Biochemist: The target is a Fido domain-containing protein from the Terrabacteria group: MIVYLDEDDLVAAATAFLGHPPAVRDFGLLSSALARPAASMYGVEAYPALDEKAAALLLSVTKNHALIDGNKRLGWVAVRLFYALNGVRLVMPQDTAYALVVGVAAGEIDDVETVARRLAEHVVRRES

The starting antibody Fv is: VH: QITLKESGPTLVKPTQTLTLTCTFSGFSLSTPGIKVSWIRQPPGKALEWLASIYYDDIEVYNPSLKSRLTVTKDTSKNQVVLTMTNMDPVDTATYYCARGTDDGFDYWGQGTLVTVSS VL: DIQMTQSPSSLSTSVGDRVTITCRASQDIWGFLAWYQQKPGKAPKLLIYDASTLQSGVASRFSGSGSGTDFTFTISSLQPEDVATYFCQQHDREPATFGQGTKLEIK

Here is the predicted structure of the unmutated complex.
């Protein structure tokens, strides 16, 4: 069973790295980004694999611009938190993570499959 | 062609209110992700950000100066107006308006020197 | 607020030399750092954003690198027209904050 992030999770994460509560531009954009990993059409999940869900989350949080600032970093922190809630550790070097997030924000990397593959190269799965 | 230009008084007296207008062309402040910001530079010193107004009307101010600043926009005139109250000689600086995004300030006006003196 | 500290404060060197300027942030800003050029009496010009991304129309002799708190700006071969003050700015969070600048001269 997949555990999804909620708005409080993202606000808390943003507060932690900003050092103060985030200035939220639009809570609707934040909610939209949070709903993306669970998206379905006609009862079929758009993103069935965990890494695809994480990729969809990164793409939508980074590009929706729900905060005044810190959207790129929020996208990354959101993905890390999402994996952690689902028993997976994302162990990606900081420079690699930064390059991925910037590439997503610039539209240079814009498809879920590519992002999911890059994330998958750096996940450590917990043994049950 | 993107341009911005600052206009307003070049000399103000201590305690007076400064009003500066940024008139811009070549872009719309209604475009998502765009902001116009006021940034000043005292002679020989570092740049200091004052305020920004975003495409969606959100206003953000430097906390150290917030009580003295107001920024407004008139999208129909392509103008952003800065008001700064209770001017003091230490506020003598070149005042710039600049267009910005999350990636910094990509276009700047030429600046206007404002001298605060009796 | 994030303080930005540049080094050196000034630099005098020769045409064709490699120029290196550093910028340090008081807190982790990942790679959200911009570099500007300001010629005397002129407005700043954005050269680099996101630590290493060249702004459109900027000469390839300018480059940037770094992440976290430590950043470097490089001119690979100094040209006469590069005489200016250079400064960094973090764009990670508000308030936007700037380095004090590095004055570059040709001897």
């Amino acid at each position: 069973m997949i555990v999804y992030l909620d708005e409080d999770d993202l606000v808390a994460a943003a507060t932690a790295f900003l050092g103060h509560p985030p200035a939220v531009r639009d809570f609707g954009l934040l909610s939209s980004a949070l709903a993306r990993p669970a998206a379905s059409m006609y009862g079929v999940e758009a993103y069935p694999a965990l890494d695809e869900k994480a990729a969809a989350l990164l793409l939508s949080v980074t590009k929706n611009h729900a905060l005044i600032d810190g959207n790129k970093r929020l996208g990354w922190v959101a993905v890390r938190l999402f994996y952690a809630l689902n028993g997976v550790r994302l162990v990606m070097p900081q420079d690699t993570a930064y390059a991925l997030v910037v590439g997503v924000a610039a539209g240079e990397i814009d498809d879920v499959e590519t992002v999911a593959r890059r994330l998958a190269e750096h996940v450590v799965r917990r043994e049950s | 062609q993107i341009t911005l230009k600052e206009s307003g008084p070049t000399l103000v007296k201590p305690t007076q209110t400064l009003t500066l207008t940024c008139t811009f062309s070549g872009f719309s402040l209604s475009t998502p992700g765009i902001k116009v910001s006021w940034i000043r530079q005292p002679p020989g010193k570092a740049l200091e950000w004052l305020a920004s107004i975003y495409y969606d009307d959100i206003e953000v101010y430097n906390p150290s100066l917030k009580s003295r600043l107001t920024v407004t926009k008139d999208t129909s005139k392509n103008q952003v107006v800065l008001t700064m109250t209770n001017m003091d000689p230490v506020d003598t600086a070149t005042y710039y308006c600049a267009r910005g995004t999350d990636d910094g300030f990509d276009y700047w006006g030429q600046g206007t020197l404002v001298t605060v003196s009796s | 607020d994030i303080q930005m500290t540049q080094s050196p404060s000034s630099l005098s060197t020769s045409v064709g030399d490699r120029v290196t300027i550093t910028c340090r942030a008081s807190q982790d800003i990942w790679g959200f750092l911009a570099w500007y050029q300001q010629k005397p009496g002129k407005a700043p010009k954005l050269l680099i954003y996101d630590a290493s991304t060249l702004q459109s129309g900027v000469a390839s002799r300018f480059s940037g690198s770094g992440s976290g708190t430590d950043f470097t700006f490089t001119i690979s071969s100094l040209q006469p027209e590069d005489v200016a003050t250079y400064f960094c700015q973090q764009h990670d969070r508000e308030p936007a904050t700037f380095g004090q600048g590095t004055k570059l001269e040709i001897k």

Structural biologist: All structures and outcomes here are computed predictions, not measurements.

Biochemist: Relative to the starting design, our first reference, is the H:Ile58Gln variant a tighter or a looser binder?

Structural biologist: Looser, by prediction. H: and L: mark the antibody's heavy and light chains, each numbered sequentially; target residues have no prefix. H:Ile58, in CDR-H2, rests against Arg25 and Ile68. Glutamine cannot be placed reliably, but a polar amide probably substitutes poorly for that hydrophobic contact.

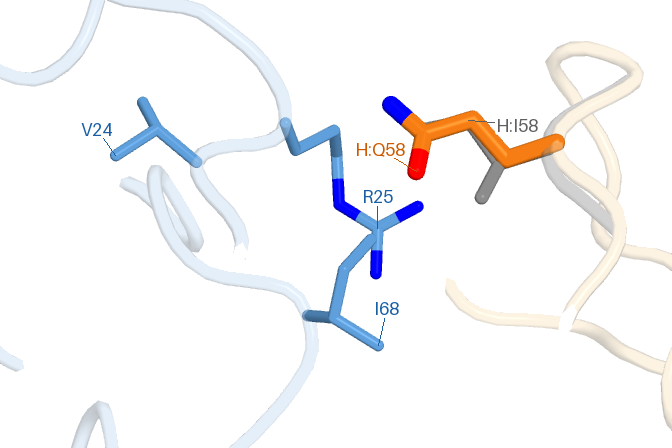
H:Ile58Gln is overlaid on the reference pose, with the old side chain gray, the new one orange, and target Val24, Arg25 and Ile68 blue. In every panel, a dashed line is a polar contact in that particular model; the text counts only contacts that most of the models share.

Biochemist: What is the expected outcome of L:Asp28Asn together with L:Ala51Val?

Structural biologist: Binding is likely impaired. L:Asp28 in CDR-L1 makes a backbone hydrogen bond to Arg73, while L:Ala51 in CDR-L2 only grazes Tyr98. The new contacts are uncertain. Either losing negative charge near Arg73 or adding bulk near Tyr98 could be responsible.

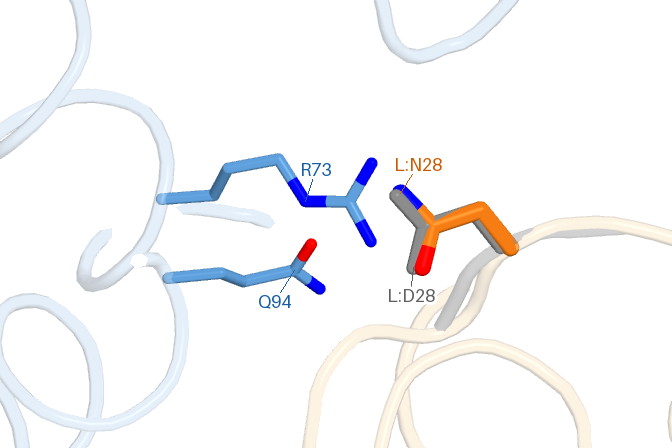
L:Asp28Asn is overlaid on the reference pose beside target Arg73 and Gln94.

Biochemist: Does L:Arg93Val compromise recognition of the target?

Structural biologist: Yes, predicted recognition suffers. This CDR-L3 arginine hydrogen-bonds to the Phe17 backbone and lies against Leu18, although it sits near the similarly charged Arg73. Valine's position is unresolved. It lacks arginine's reach and side-chain donors, which presumably matters more than any relief from repulsion.

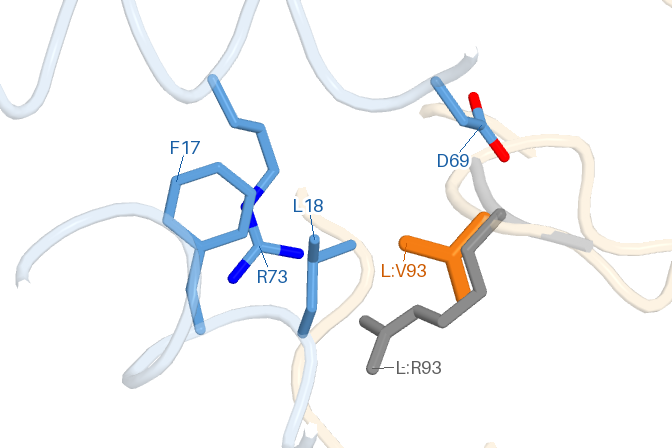
L:Arg93Val is shown with target Phe17, Leu18, Asp69 and Arg73.

Biochemist: Does L:Glu94Leu make the binder stick better?

Structural biologist: No, modelled binding stays roughly where it was, so the reference stands. L:Glu94 in CDR-L3 makes a backbone hydrogen bond to Asp69 but brings two negative charges together. Leucine keeps the bond, removes the repulsion and touches Asp69. The cost of putting a nonpolar group against a carboxylate may cancel the benefit.

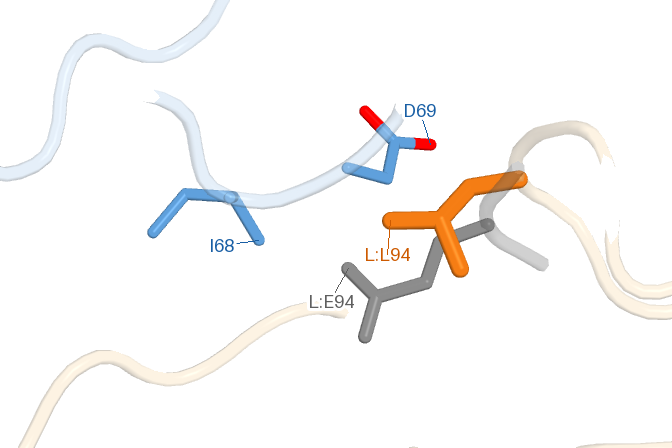
L:Glu94Leu appears beside target Ile68 and Asp69.

Biochemist: Would you expect L:Asp92Ala to loosen the binder's hold?

Structural biologist: Yes, it is expected to loosen. L:Asp92, also in CDR-L3, forms a salt bridge with Arg73. The variant has no dependable geometry, but alanine cannot supply that charge pairing, which is the likely cause.

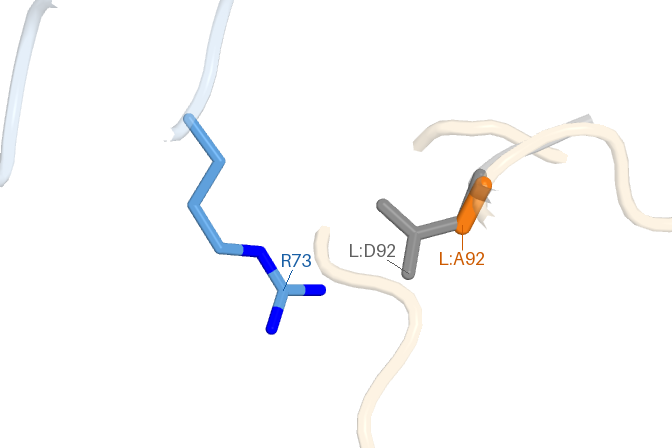
L:Asp92Ala is superimposed on the reference pose near target Arg73.

Biochemist: Does L:Glu94His make the association less stable?

Structural biologist: No, the computed association becomes far more stable, and this variant is the new reference. Histidine keeps the backbone hydrogen bond to Asp69, settles against it and adds a side-chain hydrogen bond. Since leucine made little difference, the gain probably comes from giving Asp69 a polar partner, beyond simply removing the charge. Elsewhere, L:Arg93 gains contact with Asp69, while H:Tyr54 loses its packing with Ile68 and L:Asp50 loses its salt bridge with Lys72.

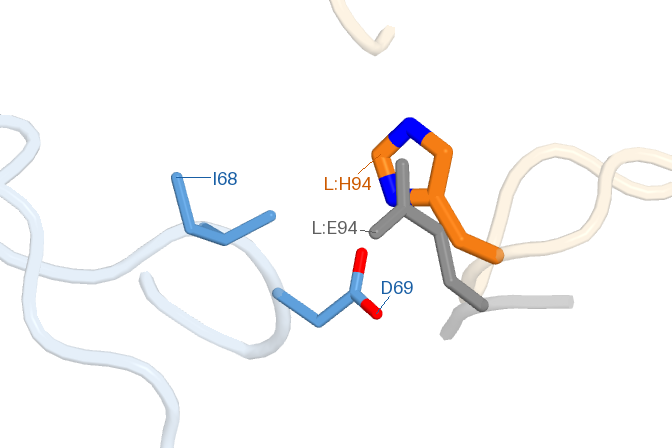
L:Glu94His is shown with target Ile68 and Asp69.

Biochemist: Against this reference, is the L:Trp30Leu variant tighter or looser?

Structural biologist: Far looser, in the prediction. L:Trp30 in CDR-L1 spreads across Arg73, Trp76, Gln94, Ala97 and Tyr98. Where leucine would sit is unclear, but its smaller, branched side chain seems unable to cover that patch as the broad indole ring does.

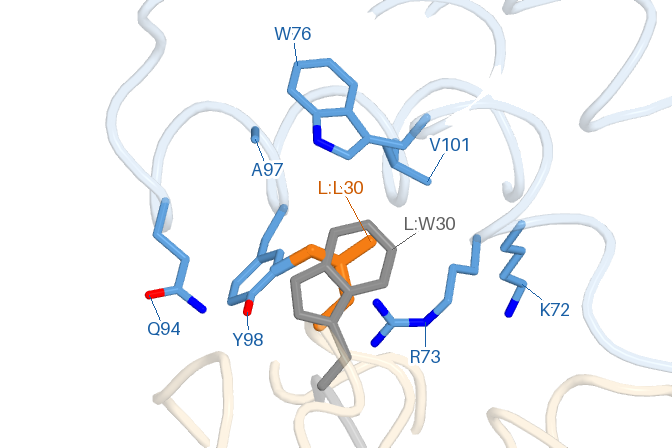
L:Trp30Leu appears among target Lys72, Arg73, Trp76, Gln94, Ala97, Tyr98 and Val101.

Biochemist: What outcome is expected for L:Ile29Trp with L:Asp92Lys?

Structural biologist: Binding is likely much impaired. L:Ile29 in CDR-L1 only brushes Arg73, whereas L:Asp92 pairs with its charge. Neither replacement can be located with confidence. Lysine could turn attraction into repulsion, and tryptophan could crowd the loop, but this trial cannot separate their effects.

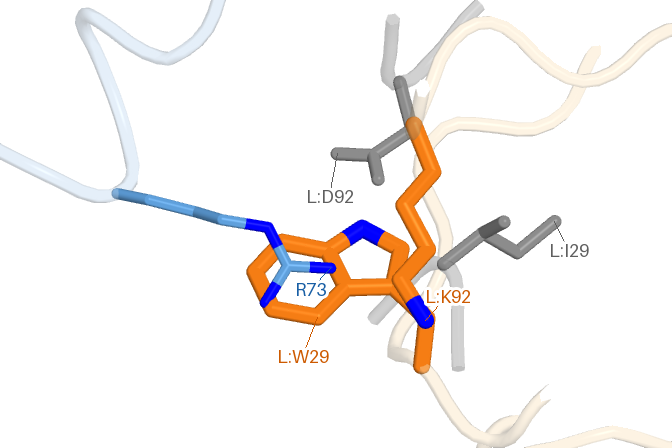
L:Asp92Lys and L:Ile29Trp are overlaid on the reference pose beside target Arg73.

Biochemist: Do L:Trp30Glu and L:Phe32Glu together compromise recognition?

Structural biologist: Yes, predicted recognition is severely compromised. CDR-L1 gives up both the broad tryptophan contact and the phenylalanine ring against Lys72 and Tyr98. The glutamates have no trustworthy placement. Although Lys72 and Arg73 are positive, this patch appears to need aromatic surface more than extra negative charge. Each edit's share is unknown.

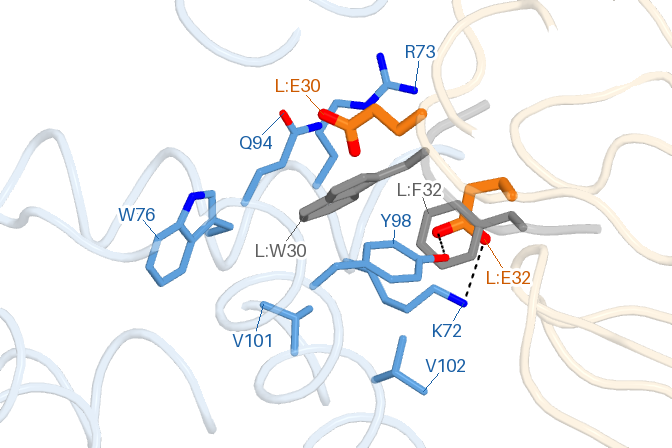
L:Trp30Glu and L:Phe32Glu are shown with target Lys72, Arg73, Trp76, Gln94, Tyr98, Val101 and Val102.

Biochemist: Does L:Asp50Tyr make the binder stick better?

Structural biologist: Yes, it improves modelled binding and joins L:Glu94His in the reference. This CDR-L2 aspartate, already without its salt bridge, touches Val102 and makes a backbone hydrogen bond to Tyr98. Tyrosine retains both interactions and also lies against Lys72. A ring alongside the lysine's long side chain plausibly offers more than an unpaired carboxylate.

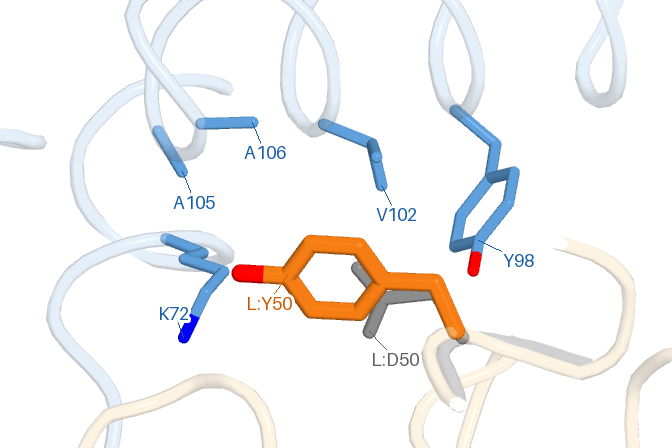
L:Asp50Tyr appears with target Lys72, Tyr98, Val102, Ala105 and Ala106.

Biochemist: Would you expect H:Ile58Leu to loosen the hold?

Structural biologist: Yes, the predicted hold loosens. In the current reference, H:Ile58 only skims Arg25 and Ile68, and leucine makes fuller contact with both. The contacts therefore do not explain the loss, and more packing is no guarantee of improvement.

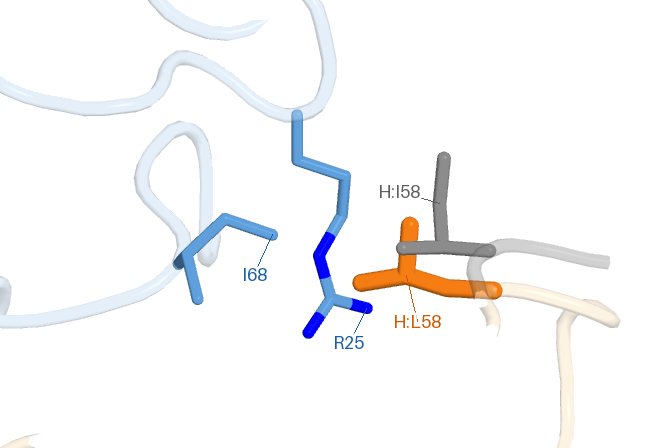
H:Ile58Leu is shown beside target Arg25 and Ile68.

Biochemist: Does combining H:Val60Leu with L:His94Tyr make the association less stable?

Structural biologist: Yes, it is computed to be far less stable. H:Val60 in CDR-H2 has marginal contact with Ile68, while L:His94 hydrogen-bonds to Asp69 through both backbone and side chain. The new arrangement is uncertain. Disturbing the Asp69 pairing is a plausible cause, but this trial alone cannot assign the loss to either edit.

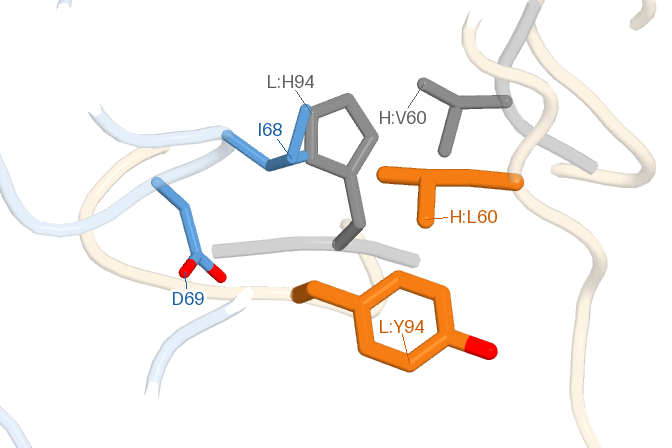
L:His94Tyr and H:Val60Leu appear with target Ile68 and Asp69.

Biochemist: Is the variant with only L:His94Tyr tighter or looser than the reference?

Structural biologist: Far looser, by prediction, so this edit suffices for a large loss. Tyrosine keeps the backbone hydrogen bond and contacts Ile68 and Asp69, but lacks histidine's side-chain bond to Asp69. L:Phe32 also loses its packing with Tyr98. The size and donor geometry of histidine seem to matter more here than simply having a ring.

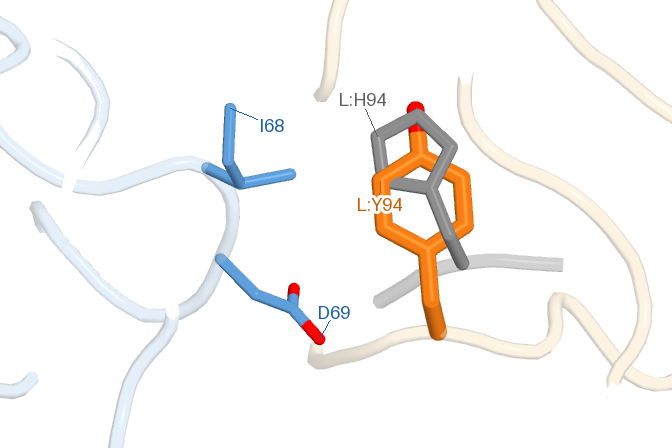
L:His94Tyr is shown beside target Ile68 and Asp69.

Biochemist: What is the expected outcome of H:Pro32Lys with L:Gly31Leu?

Structural biologist: Binding is likely improved, and both edits enter the reference. H:Pro32 in CDR-H1 has no consistent target contact, whereas lysine hydrogen-bonds to the Lys63 backbone and rests against His65. In CDR-L1, glycine's backbone hydrogen bond to Tyr98 gives way to leucine packing against Tyr98 and Val102. Meanwhile, L:Phe32 loses its packing with Tyr98, and L:Tyr50 loses its backbone bond to that residue. The added polar reach and hydrophobic coverage apparently outweigh these losses, though neither edit can be credited separately.

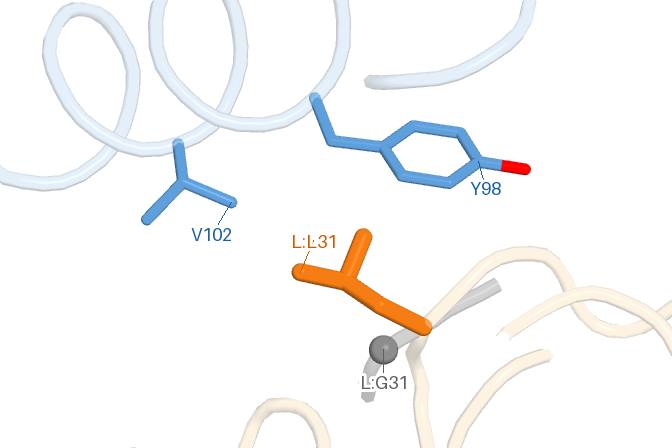
L:Gly31Leu appears beside target Tyr98 and Val102.

Biochemist: Which design comes out best overall?

Structural biologist: The one carrying H:Pro32Lys, L:Gly31Leu, L:Asp50Tyr and L:Glu94His. It is predicted to bind far better than the start, with a confidently modelled interface. Its sequence is: VH: QITLKESGPTLVKPTQTLTLTCTFSGFSLSTKGIKVSWIRQPPGKALEWLASIYYDDIEVYNPSLKSRLTVTKDTSKNQVVLTMTNMDPVDTATYYCARGTDDGFDYWGQGTLVTVSS VL: DIQMTQSPSSLSTSVGDRVTITCRASQDIWLFLAWYQQKPGKAPKLLIYYASTLQSGVASRFSGSGSGTDFTFTISSLQPEDVATYFCQQHDRHPATFGQGTKLEIK

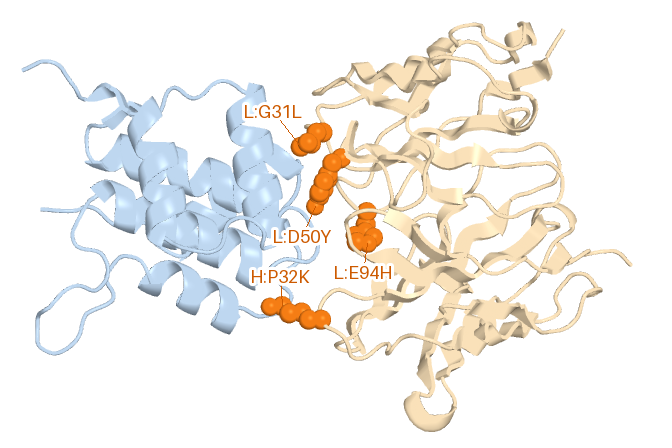
The final complex shows the target in pale blue and the binder in pale orange, with side chains that differ from the start as orange spheres.

Biochemist: What does this target want from a binder?

Structural biologist: The predictions favor an interface carried mainly by the light chain, with a broad aromatic, L:Trp30, against Arg73, Trp76 and Tyr98, and a compact hydrogen-bonding partner, L:His94, at Asp69. They also favor an acid, L:Asp92, opposite Arg73, a ring, L:Tyr50, against Lys72 and Val102, and a long donor, L:Arg93, which in the final model reaches the Leu18 backbone.

Hydrophobic L:Leu31 and long, polar H:Lys32 are favored as a pair. The final model also has L:Phe32 against Lys72 and salt bridges from H:Asp56 to Arg25 and H:Asp103 to Lys72, although no trial isolates their value.

The predictions argue against shrinking L:Trp30, exchanging the CDR-L1 aromatics for acids, neutralizing L:Asp92, shortening L:Arg93 to valine, or replacing H:Ile58 with glutamine or leucine. Opposite Asp69, glutamate, leucine and tyrosine all fall well short of histidine, which suggests that a well-placed hydrogen bond is worth more there than added bulk or charge removal alone.